Shaping a minibinder against a site-specific integrase

Our target is a site-specific integrase from Microcoleaceae, or possibly one domain of it. Enzymes of this kind cut and rejoin DNA at particular sequences.

Target sequence: MKIFRFGQATPMNQASYELISKHLFTEIHKVFLAIAWYTGERPDAILKSQVSQFYVNPSRRIVRSEILYSATTRKDKKTREIPCHPKLEQILRDFECLESGYLFPSRVHKNDHLCRQAIDKAFRRALKKAGLENQGYSLYSARRGFITRLNNLGCSPGLIKSLSGHASLASLSRYIEISEEQRKNAIANF

The site is mostly helical, with strands and loops along one side. We approach it with a helical minibinder of 64 residues.

Starting design: QESEEERKFQRMLKLIMRVVWALEDQGGRDPRARRILQAIIATGSPDEEVFEALERLLEELKSQ

Structure prediction before any mutation:
């Protein structure tokens, strides 16, 4: 069995994302997976997400057109914004959440977020119901799917890192030279 | 503080992501728009000409 810390999670595609989401019972868990699928954020960063990162006004269901990245995932400590996918925007408009604090609050511990074990358990149950057990899927599979879609459009590894909010302009120049083969592959995939 | 070059780069990244989302929302049914985006990505300079091209492409995709 491979260890996840080496990035071996099977990427979701549109069909597997939809099937897994169908078998998540709670709206909280469906919204969690949608954020991972449409933004590429890591599971722990999503768990720590604040309502204010996604909403202008949550009580009026006003979603940000540009989502704020978590400060804990920014190396340069600058606030970054990523455009909200139209389907994620609709999901967030339909989601009932608190006016402030964690987007995914703990039901057990006051002023804390949903624990990783709870979302992992719900995810594994959904995999079993979807017939996807033992195929390498994890919570990281949605992020892998996000990266795969960008790669298929011809985005270089450095550009993908920048689009996912992890790189500055200075670090991208190193990846541009490495990405030439991937640019050719994107053209071929038209 | 961010340099002007970094601000332009981040603006380009946001526009690229908006075009990607518009293409996905249409199920990728516009292969011409995909080719135009890929050409812009390949030449990828964060200048006004690129911004205008990305904005025009986005408006075309949204008007469908």
């Amino acid at each position: 069995m491979k260890i996840f810390r080496f990035g071996q999670a099977t990427p979701m595609n549109q069909a597997s994302y939809e099937l897994i989401s169908k078998h998540l019972f709670t709206e909280i868990h469906k919204v969690f997976l949608a954020i991972a699928w449409y933004t590429g954020e890591r599971p722990d960063a999503i768990l720590k997400s604040q309502v204010s990162q996604f909403y202008v006004n949550p009580s009026r269901r006003i979603v940000r057109s540009e989502i704020l990245y978590s400060a804990t995932t920014r190396k340069d400590k600058k606030t970054r914004e990523i455009p909200c996918h139209p389907k994620l925007e609709q999901i967030l408009r339909d989601f009932e959440c608190l006016e402030s604090g964690y987007l995914f609050p703990s039901r057990v511990h006051k002023n804390d977020h949903l624990c990783r074990q709870a979302i992992d358990k719900a995810f594994r149950r959904a995999l079993k119901k979807a017939g996807l057990e033992n195929q390498g899927y994890s919570l990281y599979s949605a992020r892998r799917g996000f990266i795969t879609r960008l790669n298929n459009l011809g985005c270089s590894p450095g550009l993908i890192k920048s689009l996912s909010g992890h790189a500055s302009l200075a670090s991208l120049s190193r990846y541009i030279e490495i990405s030439e083969e991937q640019r050719k592959n994107a053209i071929a995939n038209f | 503080q961010e340099s002007e070059e970094e601000r332009k780069f981040q603006r380009m990244l946001k526009l690229i992501m908006r075009v990607v989302w518009a293409l996905e929302d249409q199920g990728g049914r516009d292969p011409r728009a995909r080719r135009i985006l890929q050409a812009i990505i390949a030449t990828g300079s964060p200048d006004e000409e690129v911004f205008e091209a990305l904005e025009r492409l986005l408006e075309e995709l949204k008007s469908q």

The binder's first helix lies across the target's Pro83, Phe146, Leu150 and Leu163, with the acidic Glu66 and Glu81 to one side. Its second helix meets the target's Leu153, Cys155 and Leu159. Nothing here is measured: the structures are computed, and every effect on binding is a judgment drawn from a predicted interface. All swaps are in the binder, and each design is built from the running best and compared with it.

1. We begin with Gln1His and Phe9Val, and the design is neither a better nor a poorer predicted binder. The binder's Phe9 lies against the target's Ser162, Leu169 and Leu172, whereas the smaller valine only grazes the leucines. His1 brushes the target's Lys78. With so little changing overall, a large ring at position 9 appears dispensable. We keep the starting design.

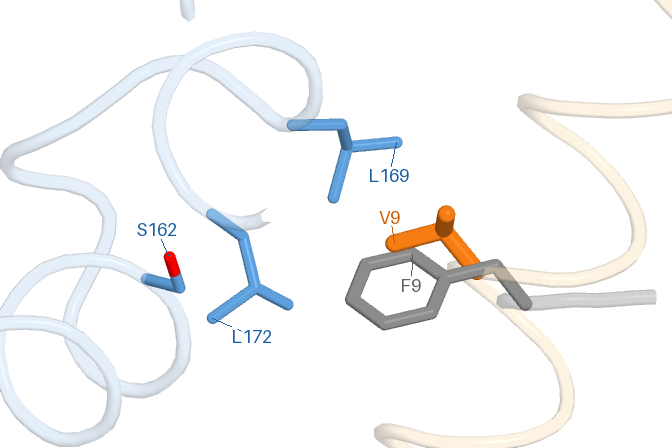
Phe9Val beside the target's Ser162, Leu169 and Leu172, with the old side chain in gray, the new one in orange and target residues in blue. Only one of the repeated predictions is pictured each time, with dashes for its possible hydrogen bonds; only those that persist from model to model count as bonds in the text.

2. Gln1Glu, Gln10Leu and Leu13Trp together make an equally good predicted binder. Position 1 has no lasting contact either way. Leu10 trades the target's Arg80 for Leu169, and Trp13 keeps the target's Leu163 while exchanging Ser162 for Cys155 and Leu159. These are sensible hydrophobic pairings, but the binder's Gln38 loses its hydrogen bond to the target's backbone, so gains and losses may cancel. None of the swaps is kept.

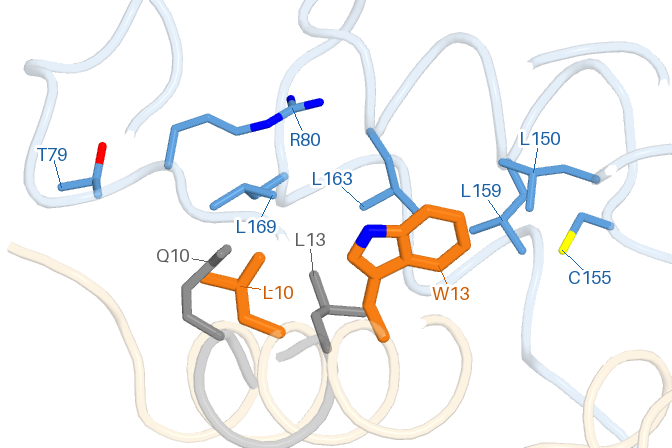
Leu13Trp and Gln10Leu, with target residues including Arg80, Cys155, Leu159, Leu163 and Leu169.

3. With Trp21Met and Asp47Ser, the predicted binder is again about as good as the start. Trp21 looks like an anchor: it touches the target's Tyr38, Pro83, His85, Pro86 and Phe146, and hydrogen bonds to the backbone of Pro83. Methionine cannot donate that bond and covers only the stretch from Pro83 to His85, while position 47 has no steady partner. The tryptophan may therefore contribute less than its appearance suggests. The start remains the running best.

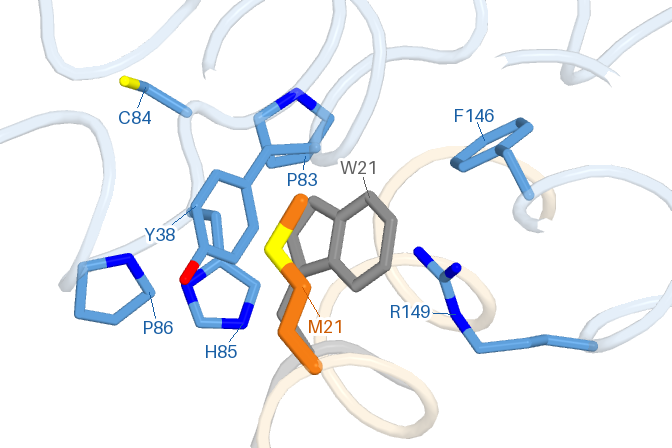
Trp21Met among the target's Tyr38, Pro83, His85, Pro86 and Phe146.

4. Next come Glu5Leu, Phe9Val and Gly28Phe, which yield a better predicted binder. Glu5 only skims the target's Leu169, but Leu5 settles against Ile176. Val9 holds on to the target's Leu172, and Phe28 gives a previously unengaged loop position a ring to lay on the target's Leu153. The valine brought no gain in design 1, so the added hydrophobic contact at 5 and 28 is the likelier explanation, though we cannot separate the swaps. All three go into the new running best.

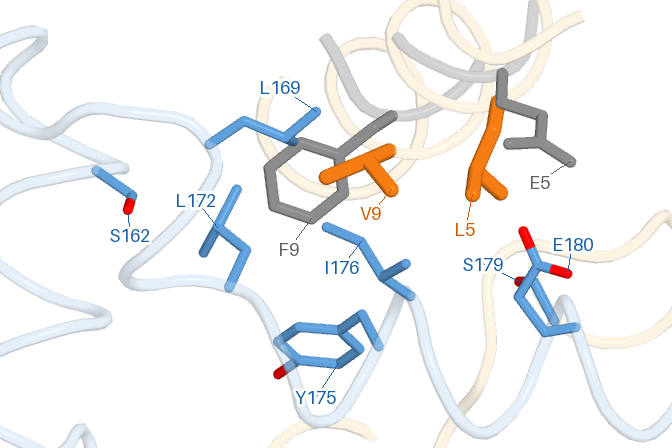
Phe9Val and Glu5Leu near the target's Ser162, Leu169, Leu172 and Ile176.

5. A poorer predicted binder results from Gln1His, Met12Gln and Arg34Leu. The binder's Met12 rests on the target's Tyr175, a contact the polar glutamine gives up. Arg34 lies along the target's Leu153 and hydrogen bonds to the backbone of Asn152, whereas leucine is shorter, has no donor in its side chain and hardly reaches Leu153. His1 finds no partner. Either loss could explain the decline, and the swaps are dropped.

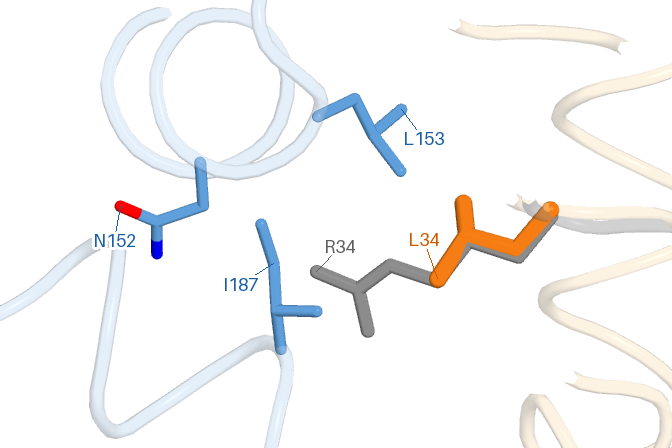
Arg34Leu with the target's Asn152, Leu153 and Ile187.

6. Leu37Phe, on its own, makes a better predicted binder. Leu37, in the binder's second helix, has no regular contact with the target, but the longer phenylalanine reaches the target's Leu153. The binder's Ile16 also picks up the target's Leu159, although Glu6 and Trp21 each lose some contact. Here we can credit a single swap, and it probably works by covering more of the hydrophobic surface around Leu153. Phe37 is carried forward.

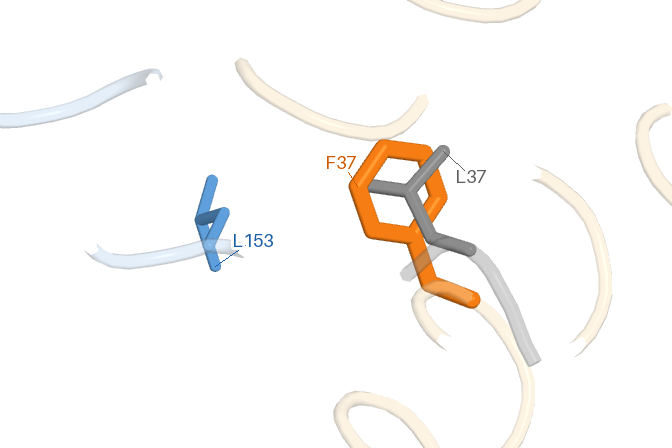
Leu37Phe next to the target's Leu153.

7. Now take Trp21Gly with Phe28Tyr: this design is a better predicted binder. Glycine surrenders the tryptophan's aromatic contacts and hydrogen bond, and merely grazes the target's His85 and Pro86. Tyr28 sits on the target's Leu153 as phenylalanine does. Glycine usually destabilizes a helix, and the binder's Lys14 and Arg18 each lose a salt bridge, so why the gain? The binder's Leu13 now reaches the target's Pro83, and Met17 reaches His85, which suggests that removing bulk lets the helix seat differently. The tyrosine may also contribute, and both swaps are kept.

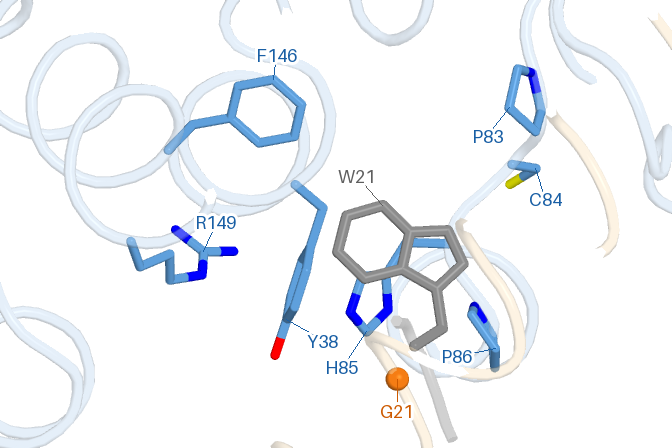
Trp21Gly amid the target's Tyr38, Pro83, His85, Pro86 and Phe146.

8. Gln10Arg and Ser45Trp leave us with a comparable predicted binder. Gln10 hydrogen bonds to the backbone of the target's Glu81, while arginine forms salt bridges with both Glu66 and Glu81. The binder's Lys14, however, loses its own bridge to Glu66. Position 45 moves from the target's Glu180 to Ile176 and Arg183. The arginine may partly be replacing the lysine, or the tryptophan may offset a benefit. The running best is unchanged.

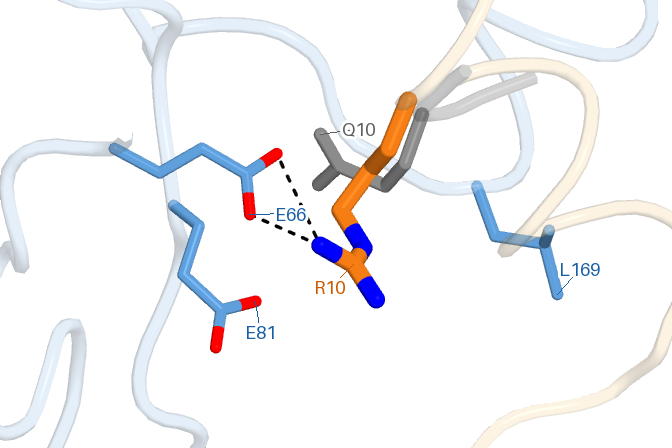
Gln10Arg facing the target's Glu66, Glu81 and Leu169.

9. The design carrying Leu5Val, Ile16Tyr and Asp25Arg is a far poorer predicted binder. It cannot be placed reliably on the target, so we can reason only from the old contacts. Leu5 touches the target's Ser173, Ile16 nestles against Leu159 and Leu163, and Asp25 pairs with Lys87. A tyrosine might crowd those leucines, and an arginine would put positive charge beside the lysine. Neither explanation is tested separately, and we discard all three swaps.

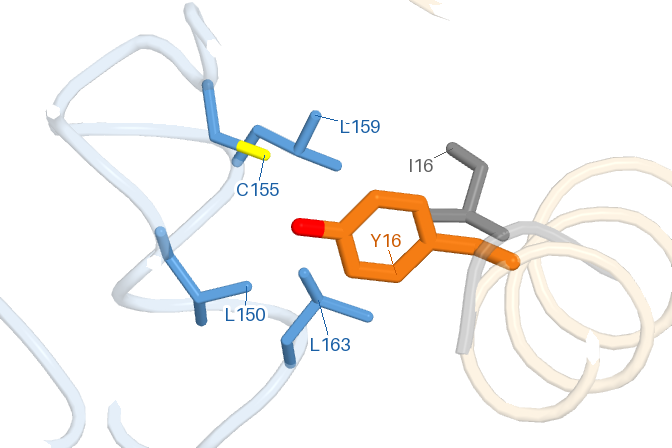
Ile16Tyr, with the variant laid onto the earlier design's pose, near the target's Leu150, Cys155, Leu159 and Leu163.

10. Pairing Gln10Arg with Gln38Arg gives a better predicted binder. Arg10 again replaces a backbone hydrogen bond with salt bridges to the target's Glu66 and Glu81, and it also lies against Leu169. At 38, the hydrogen bond shifts from the backbone of the target's Leu153 to that of Asn152, which the binder's Arg34 releases, and Arg38 touches Gly154. Positive charge suits the glutamates, but design 8 had the same bridges without a gain, so Arg10 cannot take sole credit. Both arginines join the running best.

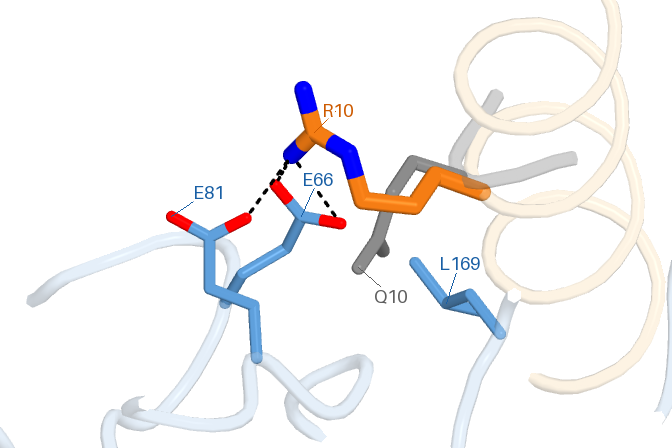
Gln10Arg with the target's Glu66, Glu81 and Leu169.

11. After Arg10Lys and Met17Val, we have a poorer predicted binder. Lysine keeps the bridge to the target's Glu81 but misses Glu66, perhaps because its tip is less broad than arginine's. Valine keeps the target's Pro83 and His85 but falls short of Phe146 and Leu163, which methionine reaches. The binder's Asp47 and Glu49 also lose their bridges to the target's Arg183. Reach seems to matter even when the chemical class is preserved, and neither swap stays.

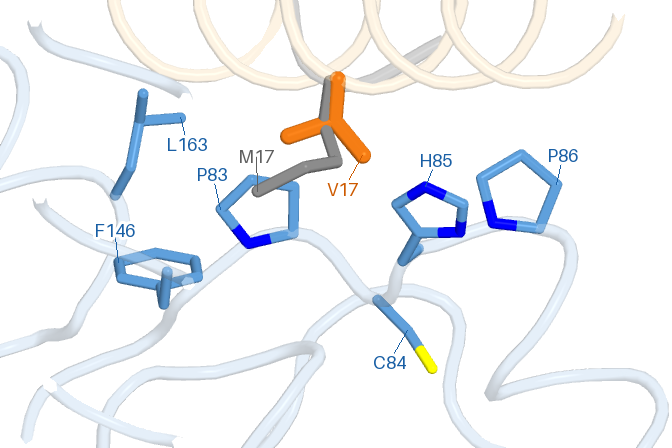
Met17Val near the target's Pro83, His85, Phe146 and Leu163.

12. Gly21Trp, Glu24Met and Thr43Glu produce a poorer predicted binder. The restored tryptophan rests only on the target's His85, which glycine grazes. Glu24 hydrogen bonds to that histidine and forms a salt bridge with the target's Arg149, while methionine can only lean on the arginine. Glu43 has less contact with the target's Arg183 than threonine does, and the binder's Arg10 loses Glu66. The lost polar pairings are a plausible cause, and the running best stands.

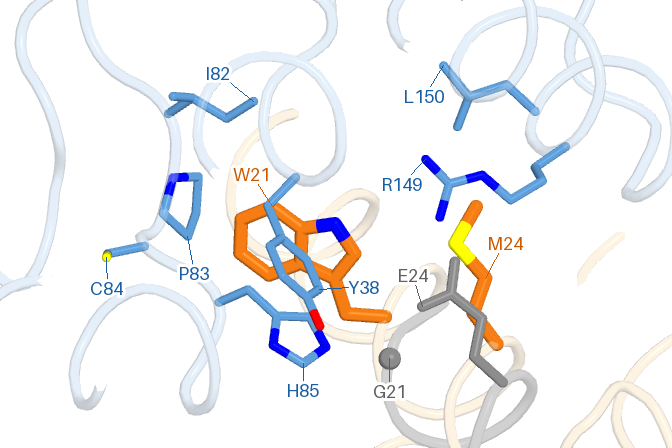
Gly21Trp and Glu24Met, with target residues including Tyr38, Pro83, His85 and Arg149.

13. With just Gly21Trp and Glu24Met, the design is a much poorer predicted binder. This time the tryptophan regains the target's Tyr38 and Phe146 and its hydrogen bond to Pro83, and the binder's Lys14 and Arg18 recover salt bridges. Yet Met24 still lacks the glutamate's polar interactions, and Arg10 again lets go of the target's Glu66. The contacts do not explain why the decline is steeper than in design 12. Both swaps are set aside.

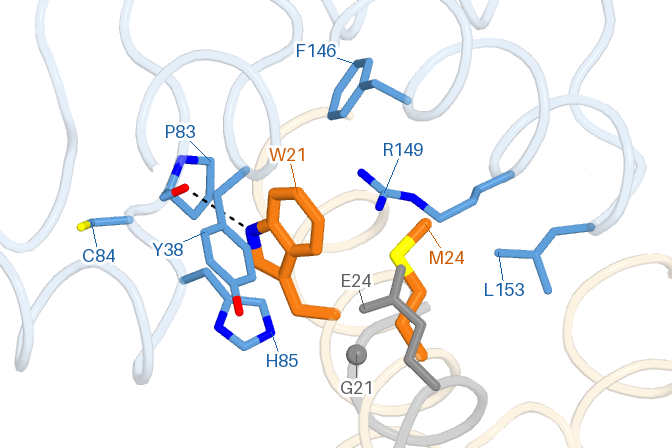
Gly21Trp and Glu24Met beside the target's Tyr38, Pro83, His85, Phe146 and Arg149.

14. Combining Gly21Trp with Tyr28Phe makes a poorer predicted binder. Tryptophan recovers all its original contacts, and position 28 stays on the target's Leu153. However, the binder's Leu13 leaves the target's Pro83, and Arg10 loses Glu66 and comes near the target's like-charged Arg80. Each return of Trp21 has coincided with Arg10 losing Glu66, which suggests that bulk here shifts the helix, although the tryptophan is never tested alone. We keep Gly21 and Tyr28.

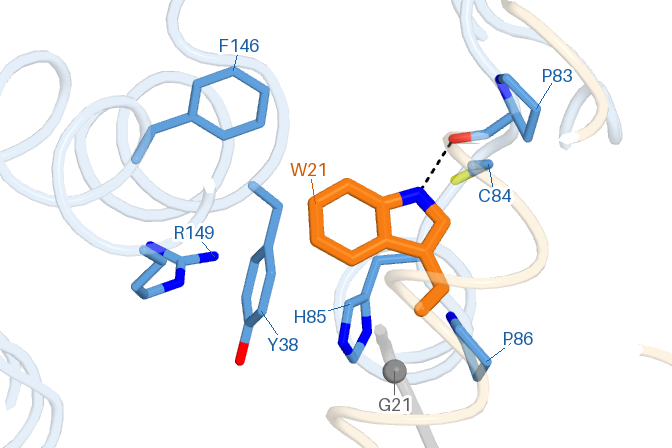
Gly21Trp among the target's Tyr38, Pro83, His85, Pro86 and Phe146.

15. Lys14Ser, Val20Ala and Tyr28Phe give a far poorer predicted binder. No dependable arrangement of the complex emerges. In the running best, Lys14 lies against the target's Glu66 and Pro83, Val20 against Leu150 and Leu153, and Tyr28 against Leu153. Phenylalanine at 28 has been compatible with this interface before, so shortening 14 and 20 is the more likely cause. These swaps are not kept.

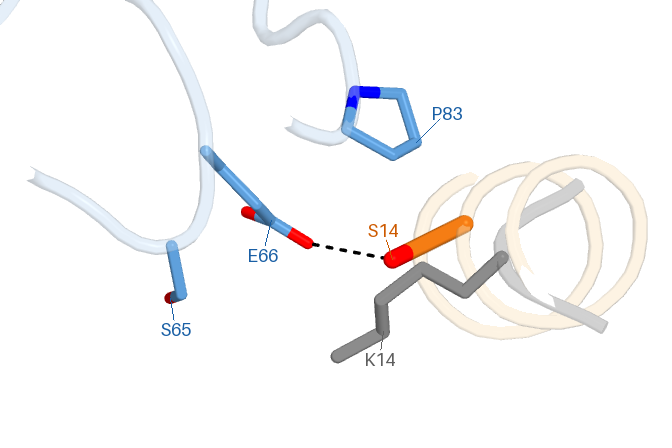
Lys14Ser near the target's Ser65, Glu66 and Pro83.

The overall best is design 10, a far better predicted binder than the start, with a confidently modelled interface. It carries Glu5Leu, Phe9Val, Gln10Arg, Trp21Gly, Gly28Tyr, Leu37Phe and Gln38Arg.

Final design: QESELERKVRRMLKLIMRVVGALEDQGYRDPRARRIFRAIIATGSPDEEVFEALERLLEELKSQ

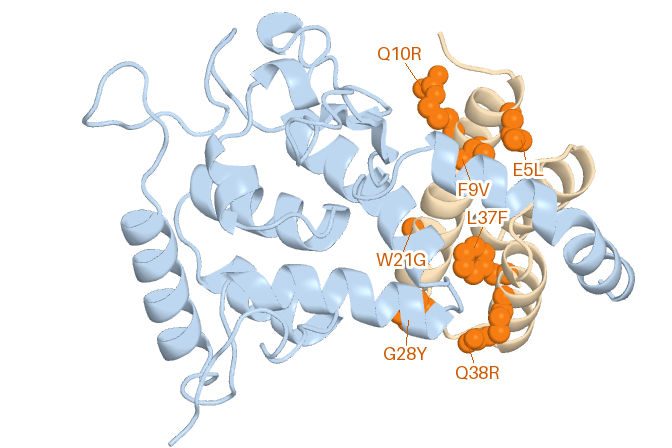
The whole final complex, with the target in pale blue, the binder in pale orange and side chains that differ from the start as orange spheres.

So what does this target want? The predictions favor a hydrophobic face on the binder's first helix, with Leu13, Ile16, Met17 and Val20 covering the target's Pro83, Phe146, Leu150, Leu159 and Leu163, and Leu5 and Val9 extending it. They favor aromatic rings at binder positions 28 and 37 against the target's Leu153, with Phe37 the best supported swap. Around this core they favor matched polar partners: the binder's Arg10 for the target's Glu66 and Glu81, Glu24 for His85 and Arg149, Asp25 for Lys87, and Arg38 for the backbone of Asn152.

The cautions all come from combined swaps. The predictions favor keeping binder position 21 small once Arg10 is present, and they argue against shortening 14, 17, 20 or 34, enlarging 16, or giving up the negative charges at 24 and 25.